Designing a nanobody against the antitoxin HigA

A histidine supplies the only aromatic ring in the patch of HigA considered here, a mostly helical surface where leucines and prolines lie among charged residues. The target is this HTH-type transcriptional regulator and antitoxin from Rhodospira, and the binder is a 120-residue nanobody. All structures and binding outcomes below are computed, not measured.

Target sequence: MPPVTVHPIRTDADHRAALARIEHLMAADTPADDDELTVLAALVEDWEDRHIPMAPPEPLAAIRFRMEQQGLTLDDLAPLLGGQARAEDVLAGRRDLTVPMIRALRDHLGIPADVLIGHGPASAA

Starting nanobody: QVQLQESGGGLVQPGGSLRLSCAASGLTSSNFALSWYRQAPGKERELVATTLASGSYAQYADSVKGRFTISRDNAKNTVSLQMNSLKPEDTAVYYCNLYQVVDDDDYDYWGQGTQVTVSS

Folding the sequences together gives this model.
């Protein structure tokens, strides 16, 4: 069986070239290409795992995660988010978290304030 | 106007138990968080336990986990704190607290406090 020659992916350019090679080999559809495709896919996956970091959870995702873990309902959150109707709007993304809401979520649910504010200065109100 | 009245404090020996109760009046809904705080002499007031509208959620200070249980009866507008395996360091004035956010503002209501003393 002839060897497959591949190169490590070290740069963004290497990554783009690997993706382009994968597209080419898939279009050609020959049996010898399956080994190369398998190796290239593994190299791409490894590089993406190391170079495309997990995005921090959005504030709403953090709240929903805590609700699911602890069996919390909208009624439970209502006192922390300005009432039942307002809490529904916040959880649907129709209304922003306010500083009092963030403080309440931190104090009563133990969700860190920096998670609720997000990671960028533009997320601060 | 919201009023909170604590009861159930007293003197107890180490290892003993007490049950604190807080009756809330003047409420138009159950849309608030209920908590117990305590303040020992020379120390800052600290959160002991909190519960939310359903009464099924509870969060406790690490120092009381496994010994204290908060419970809430929305039909009677009461919150209770069952305190077991009491220690001298639990000696404090215990306060009932009602908390809610309305629109963009927050509101606190406090009871007068009830003394708990754990001493042999």
């Amino acid at each position: 069986m002839p060897p497959v020659t591949v190169h490590p992916i070290r740069t963004d350019a290497d990554h783009r070239a690997a993706l382009a090679r994968i597209e080419h080999l898939m279009a050609a559809d020959t049996p010898a290409d399956d080994d190369e495709l398998t190796v290239l896919a593994a190299l791409v996956e490894d590089w993406e795992d190391r170079h495309i970091p997990m995005a921090p959870p959005e504030p709403l995702a953090a709240i929903r995660f805590r609700m699911e873990q602890q069996g919390l309902t909208l009624d439970d959150l209502a006192p922390l988010l300005g009432g039942q109707a307002r809490a529904e709007d916040v959880l649907a993304g129709r209304r922003d978290l306010t500083v009092p809401m963030i403080r309440a979520l931190r104090d009563h649910l133990g969700i860190p304030a920096d998670v609720l504010i997000g990671h960028g200065p533009a997320s601060a109100a | 106007q919201v009023q909170l009245q604590e009861s159930g404090g007293g003197l107890v020996q180490p290892g003993g138990s007490l049950r604190l109760s807080c009756a809330a009046s003047g409420l138009t809904s159950s849309n608030f968080a209920l908590s117990w705080y305590r303040q020992a002499p020379g120390k800052e007031r600290e959160l002991v336990a909190t519960t939310l509208a359903s009464g099924s959620y509870a969060q406790y200070a690490d120092s009381v986990k496994g010994r204290f249980t908060i419970s809430r009866d929305n039909a009677k507008n009461t919150v209770s704190l069952q305190m077991n395996s009491l220690k001298p360091e639990d000696t404090a004035v215990y306060y009932c607290n009602l908390y809610q956010v309305v629109d963009d503002d927050d509101y606190d209501y406090w009871g007068q406090g009830t003394q708990v003393t754990v001493s042999s």

Numbering runs sequentially along each chain, without an antibody scheme. Mutations are always in the nanobody, and each variant is compared with the parent sequence, the best design so far. The starting nanobody has no reliably modelled position on the target.

A53P/D106E is predicted to boost binding greatly and becomes the parent sequence. The nanobody now docks with P53, in CDR2, against the target's D76 and P79, and E106, in CDR3, against the target's P100. Proline may stiffen its loop and the longer glutamate may add reach, but their contributions cannot be separated.

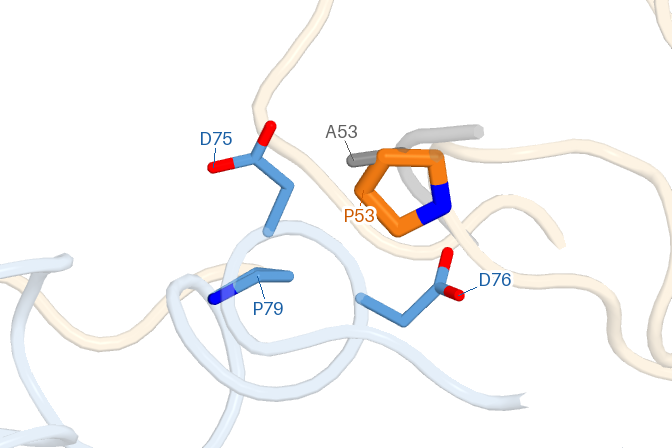
A53P beside target D75, D76 and P79, with the old side chain gray, the new one orange and target residues blue. The close-ups each come from a single predicted structure, whose polar contacts are dashed; only those that persist from model to model count as bonds in the text.

N31M/S54L/Y57F is expected to hurt badly and is dropped. M31, in CDR1, and L54, in CDR2, both meet the target's D75, while position 54 loses its side-chain hydrogen bond to target D76. F57, also in CDR2, keeps tyrosine's contacts with target Q70, L72 and L109 but loses the bond to the H108 backbone. Placing greasy groups beside an aspartate while removing hydroxyls may be the cost.

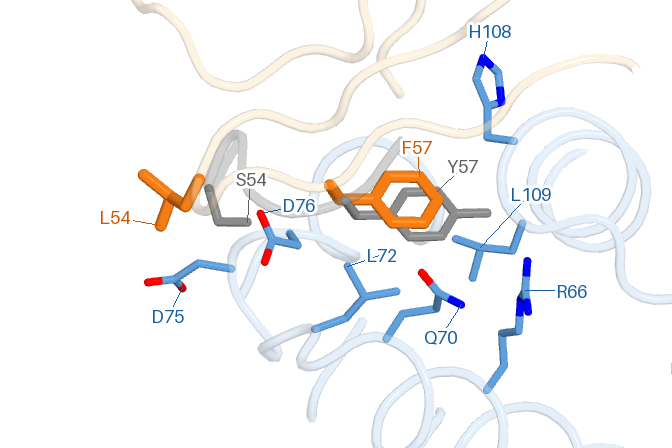
Y57F and S54L with target Q70, L72, D75, D76, H108 and L109.

Y57N/V101F leaves predicted binding about level, so the parent sequence stays. N57 hydrogen-bonds to the target's Q70 but gives up H108 and L109, the latter picked up by nanobody Q59. In CDR3, F101 reaches further than valine, adding target L81, P100 and M101 and a backbone bond to G82. Gains and losses may cancel.

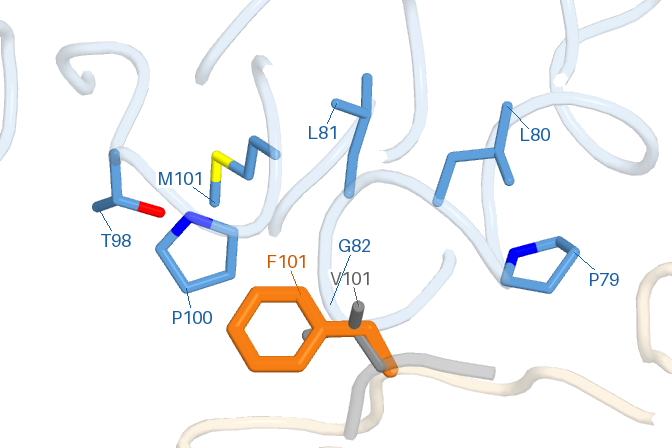
V101F among target P79, L80, L81, G82, P100 and M101.

Y99F is expected to help and is carried forward. This CDR3 ring lies against the target's L80, A104 and H108 both before and after, so the contacts alone do not explain the gain. The only chemical change is the loss of a hydroxyl, which suggests that this largely nonpolar spot prefers a plain ring.

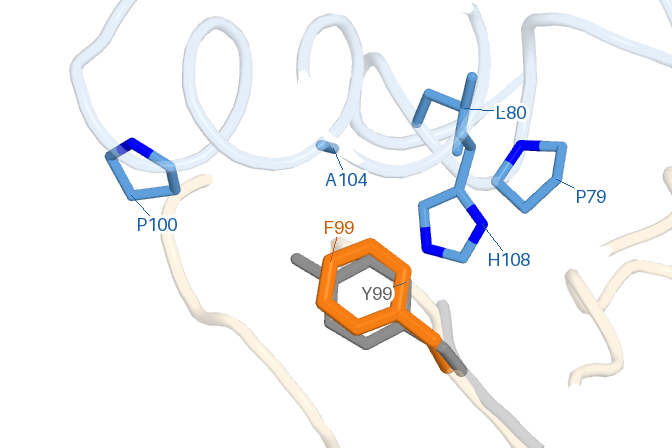
Y99F with target L80, A104 and H108.

T50S/L52F/D103N is predicted to diminish binding sharply and is discarded. In CDR2, S50 still hydrogen-bonds to the target's H108 but no longer nestles against it, and the bulkier F52 leaves target L80 for H108 and L109. In CDR3, neutral N103 cannot keep aspartate's salt bridge to target R86. Any of these could contribute.

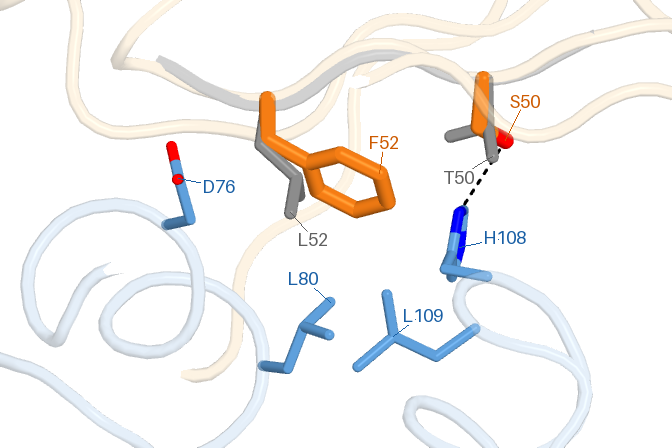
L52F and T50S near target D76, L80, H108 and L109, with the old binder laid onto the new pose.

S30N/S56R/V101I is predicted to boost binding and becomes the parent sequence. I101 retains valine's backbone bond to the target's P79 and its contacts with L80, G82 and P100, and adds M101. Nanobody L52 also gains target L72 and L109. Neither N30, in CDR1, nor R56, in CDR2, holds a steady contact in this model. Fuller nonpolar contact is a plausible cause, though isoleucine is not tested alone.

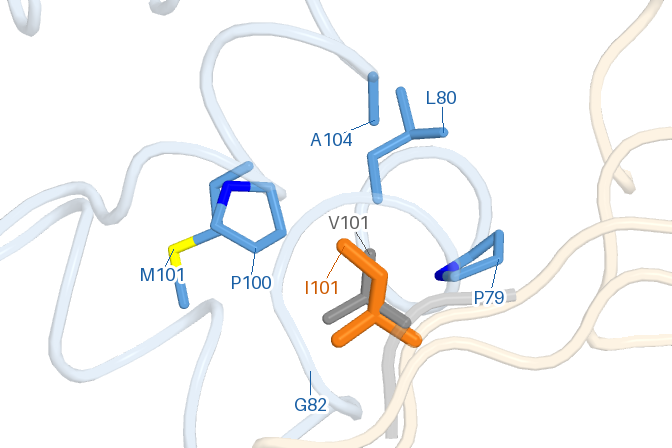
V101I among target P79, L80, G82, P100 and M101.

F99I is expected to hurt severely, and F99 stays. Isoleucine touches the target's H108 but loses the ring's contacts with L80 and A104, and nanobody D103 loses its backbone bond to target R86. Since phenylalanine outranks both tyrosine and isoleucine, this position seems to need a ring's flat shape as well as nonpolar character.

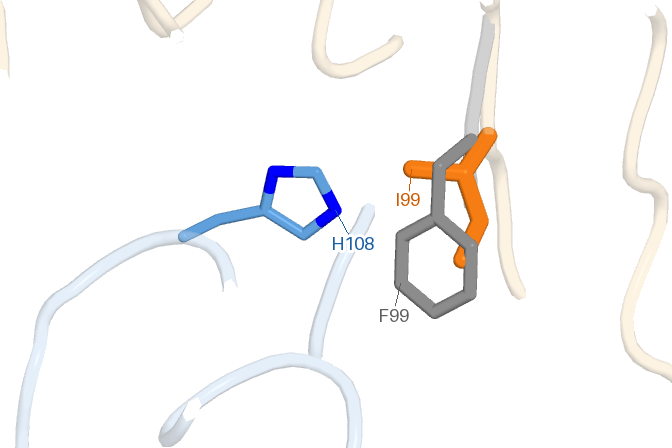
F99I beside target H108, with the old binder laid onto the new pose.

With S35D/P53K/S54G, predicted binding falls steeply, and the variant is set aside. D35, in CDR1, gains a hydrogen bond to the target's H108, but nanobody T50 loses its own. K53 forms a salt bridge to target D75 at the expense of proline's contacts with D76 and P79, and G54 keeps only the backbone bond to D76. The new polar pairs apparently fail to repay a looser CDR2.

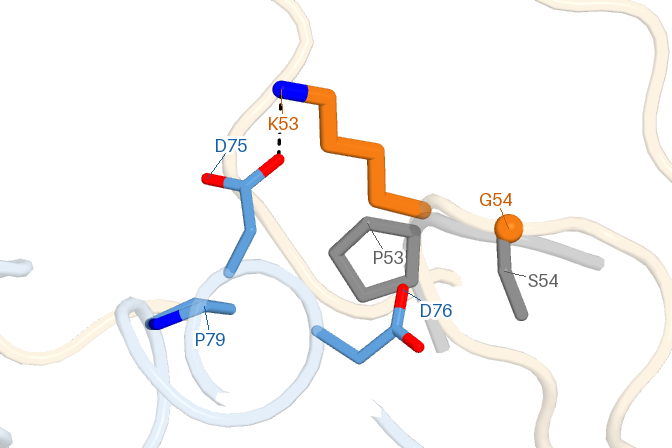
P53K and S54G with target D75, D76 and P79.

P53Y/Y57H is expected to hurt and is not kept. Y53 lies against the target's D75 and makes a backbone bond to D76, but leaves P79. H57 hydrogen-bonds to target Q70 and the H108 backbone, yet loses L72, as does nanobody L52. Again, new hydrogen bonds may be poor payment for lost nonpolar contact.

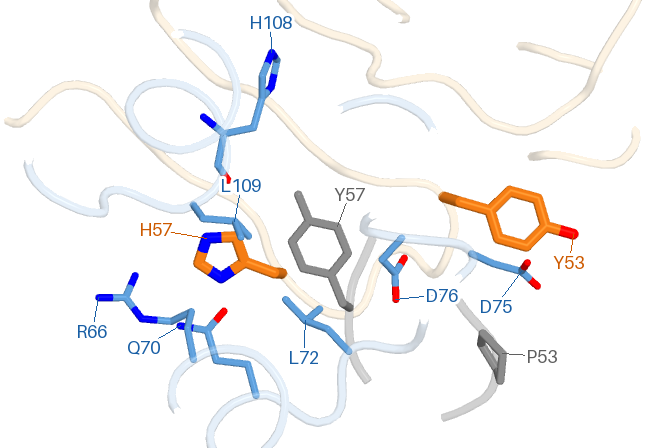
Y57H and P53Y with target Q70, L72, D75, D76, H108 and L109.

T28S makes no clear difference to predicted binding, so the parent sequence stands. Neither side chain at this CDR1 position has a lasting contact with the target. Nanobody D103 loses its backbone bond to target R86, without evident cost.

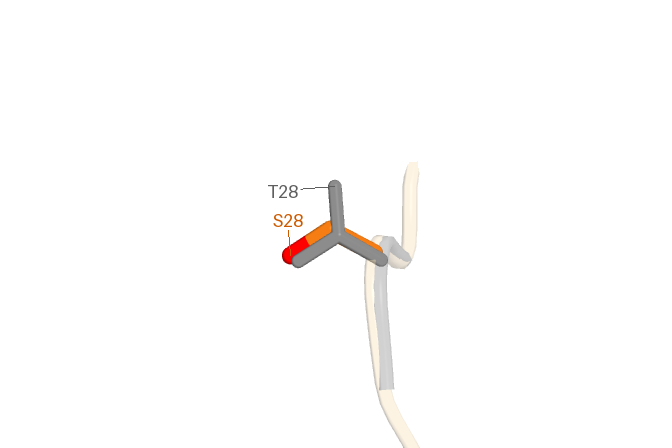
T28S, with no target residue close enough to be drawn.

L52E/F99L/I101V is predicted to diminish binding drastically and is rejected. The nanobody can no longer be placed reliably, so there are no new contacts to read. In the parent sequence all three residues touch the target's L80, and L52 also meets L72, L109 and the acidic D76. Putting a negative charge there while removing the ring at 99 and shortening 101 probably undermines the nonpolar center of the interface.

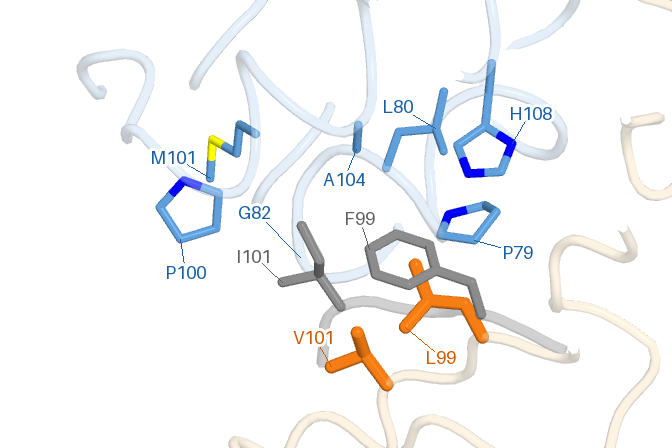
I101V and F99L near target L80, P100, M101 and A104, with the variant laid onto the earlier design's pose.

T28S/S29T/F32V, all in CDR1, is expected to help and becomes the parent sequence. Positions 28 and 29 still lack steady contacts, and V32 only grazes the target's P79, as phenylalanine did. Nanobody L52 and Y57 even lose interactions with target L109. The contacts do not explain the gain.

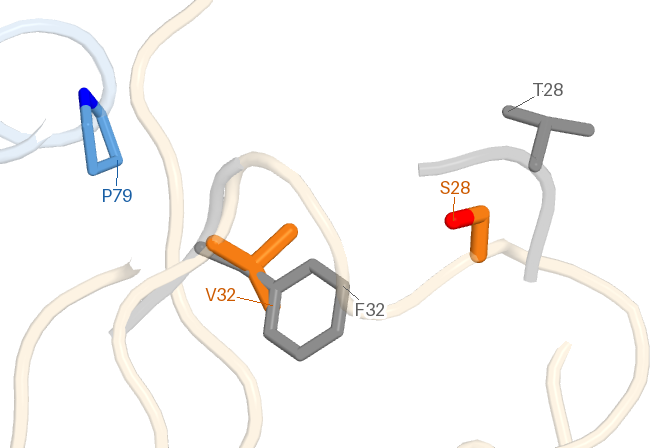
F32V and T28S, with target P79.

S35P/R56T/D104V is predicted to diminish binding and is dropped. In the current parent sequence, R56 forms a salt bridge to the target's D76 and a hydrogen bond to the G71 backbone, while D104, in CDR3, pairs with target R86. T56 and V104 give all this up. P35 settles against target H108, but nanobody A33 loses that contact. The missing charge pairs are a likely cause.

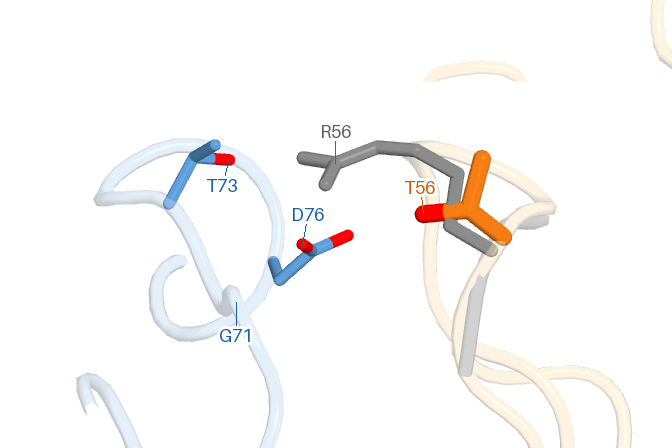
R56T near target G71, T73 and D76.

N31P/R56Y/I101T is expected to hurt greatly and is also dropped. P31 reaches the target's A78, but Y56 keeps neither of arginine's interactions. T101 hydrogen-bonds to the backbone of target P79, L81 and G82, while losing isoleucine's contacts with P100 and M101 and its backbone bond to G83. A small polar residue appears ill suited here, although the change at 56 may share the blame.

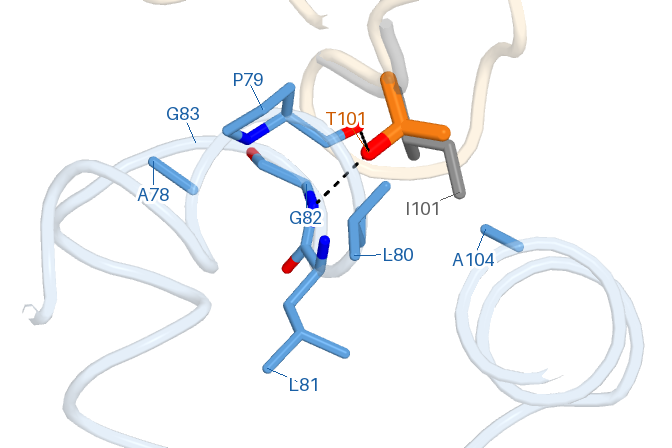
I101T among target P79, L80, L81, G82 and G83.

V102T is predicted to diminish binding, so valine stays. Both side chains at this CDR3 position merely brush the target's G82. Nearby, however, nanobody I101 loses its backbone bond to target G83 and D104 its salt bridge to R86, which suggests that V102 helps position the loop.

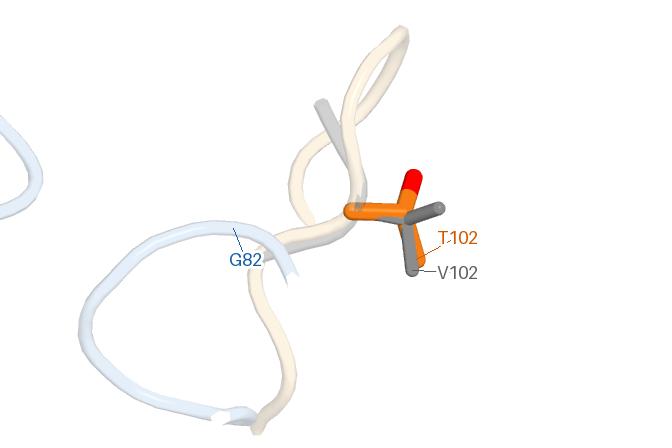
V102T beside target G82.

S54R is expected neither to help nor to hurt, and is not adopted. Arginine keeps the backbone bond to the target's D76 and trades serine's side-chain hydrogen bond for contact along T73 and D76. The serine hydroxyl therefore seems replaceable, and its loss alone may not explain the earlier setbacks involving this position.

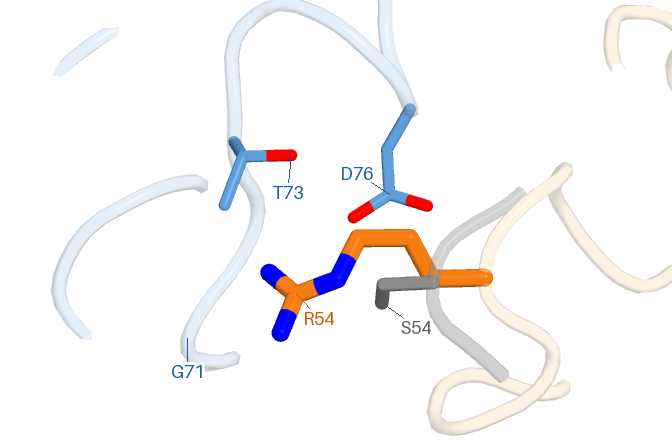
S54R with target G71, T73 and D76.

The best design overall carries T28S/S29T/S30N/F32V/A53P/S56R/Y99F/V101I/D106E. It is predicted to bind far better than the starting nanobody, and its interface is modelled with confidence.

Final nanobody: QVQLQESGGGLVQPGGSLRLSCAASGLSTNNVALSWYRQAPGKERELVATTLPSGRYAQYADSVKGRFTISRDNAKNTVSLQMNSLKPEDTAVYYCNLFQIVDDDEYDYWGQGTQVTVSS

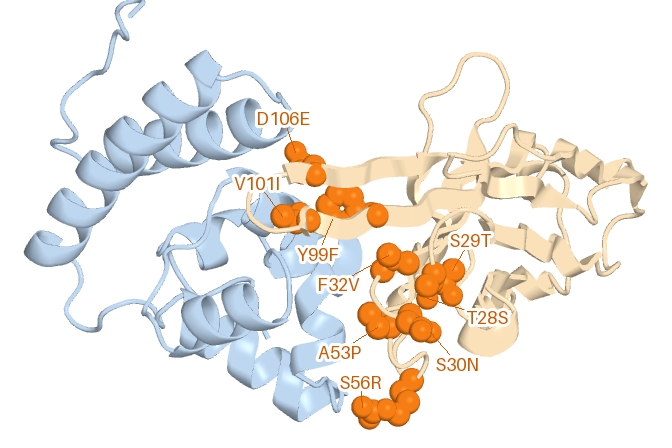
The whole final complex, with the target pale blue, the binder pale orange and side chains that differ from the start as orange spheres.

The predictions favor a nonpolar center built from CDR2 and CDR3. The clearest preference is phenylalanine at nanobody position 99, against the target's L80 and A104. Beside it, they favor a sizeable nonpolar residue such as isoleucine at 101, reaching target P100 and M101 while its backbone bonds to P79 and G83, with valine at 102 in support. In CDR2, the best design uses L52 against target L72 and L80, P53 against D76 and P79, T50 to hydrogen-bond with H108, and Y57 to cover Q70, L72 and L109, though these choices are only tested in combinations.

Around that center, the predictions favor complementary charge: arginine at nanobody position 56 for the target's D76, and aspartates at 103 and 104 for its R86. Nanobody E106 rests against target P100, position 54 accepts serine or arginine, and position 28 accepts serine or threonine. They disfavor removing the ring at 99 or making 102 polar and, less certainly, adding charge or bulk at 52, replacing P53, neutralizing the salt bridges, or trading nonpolar contact for extra hydrogen bonds.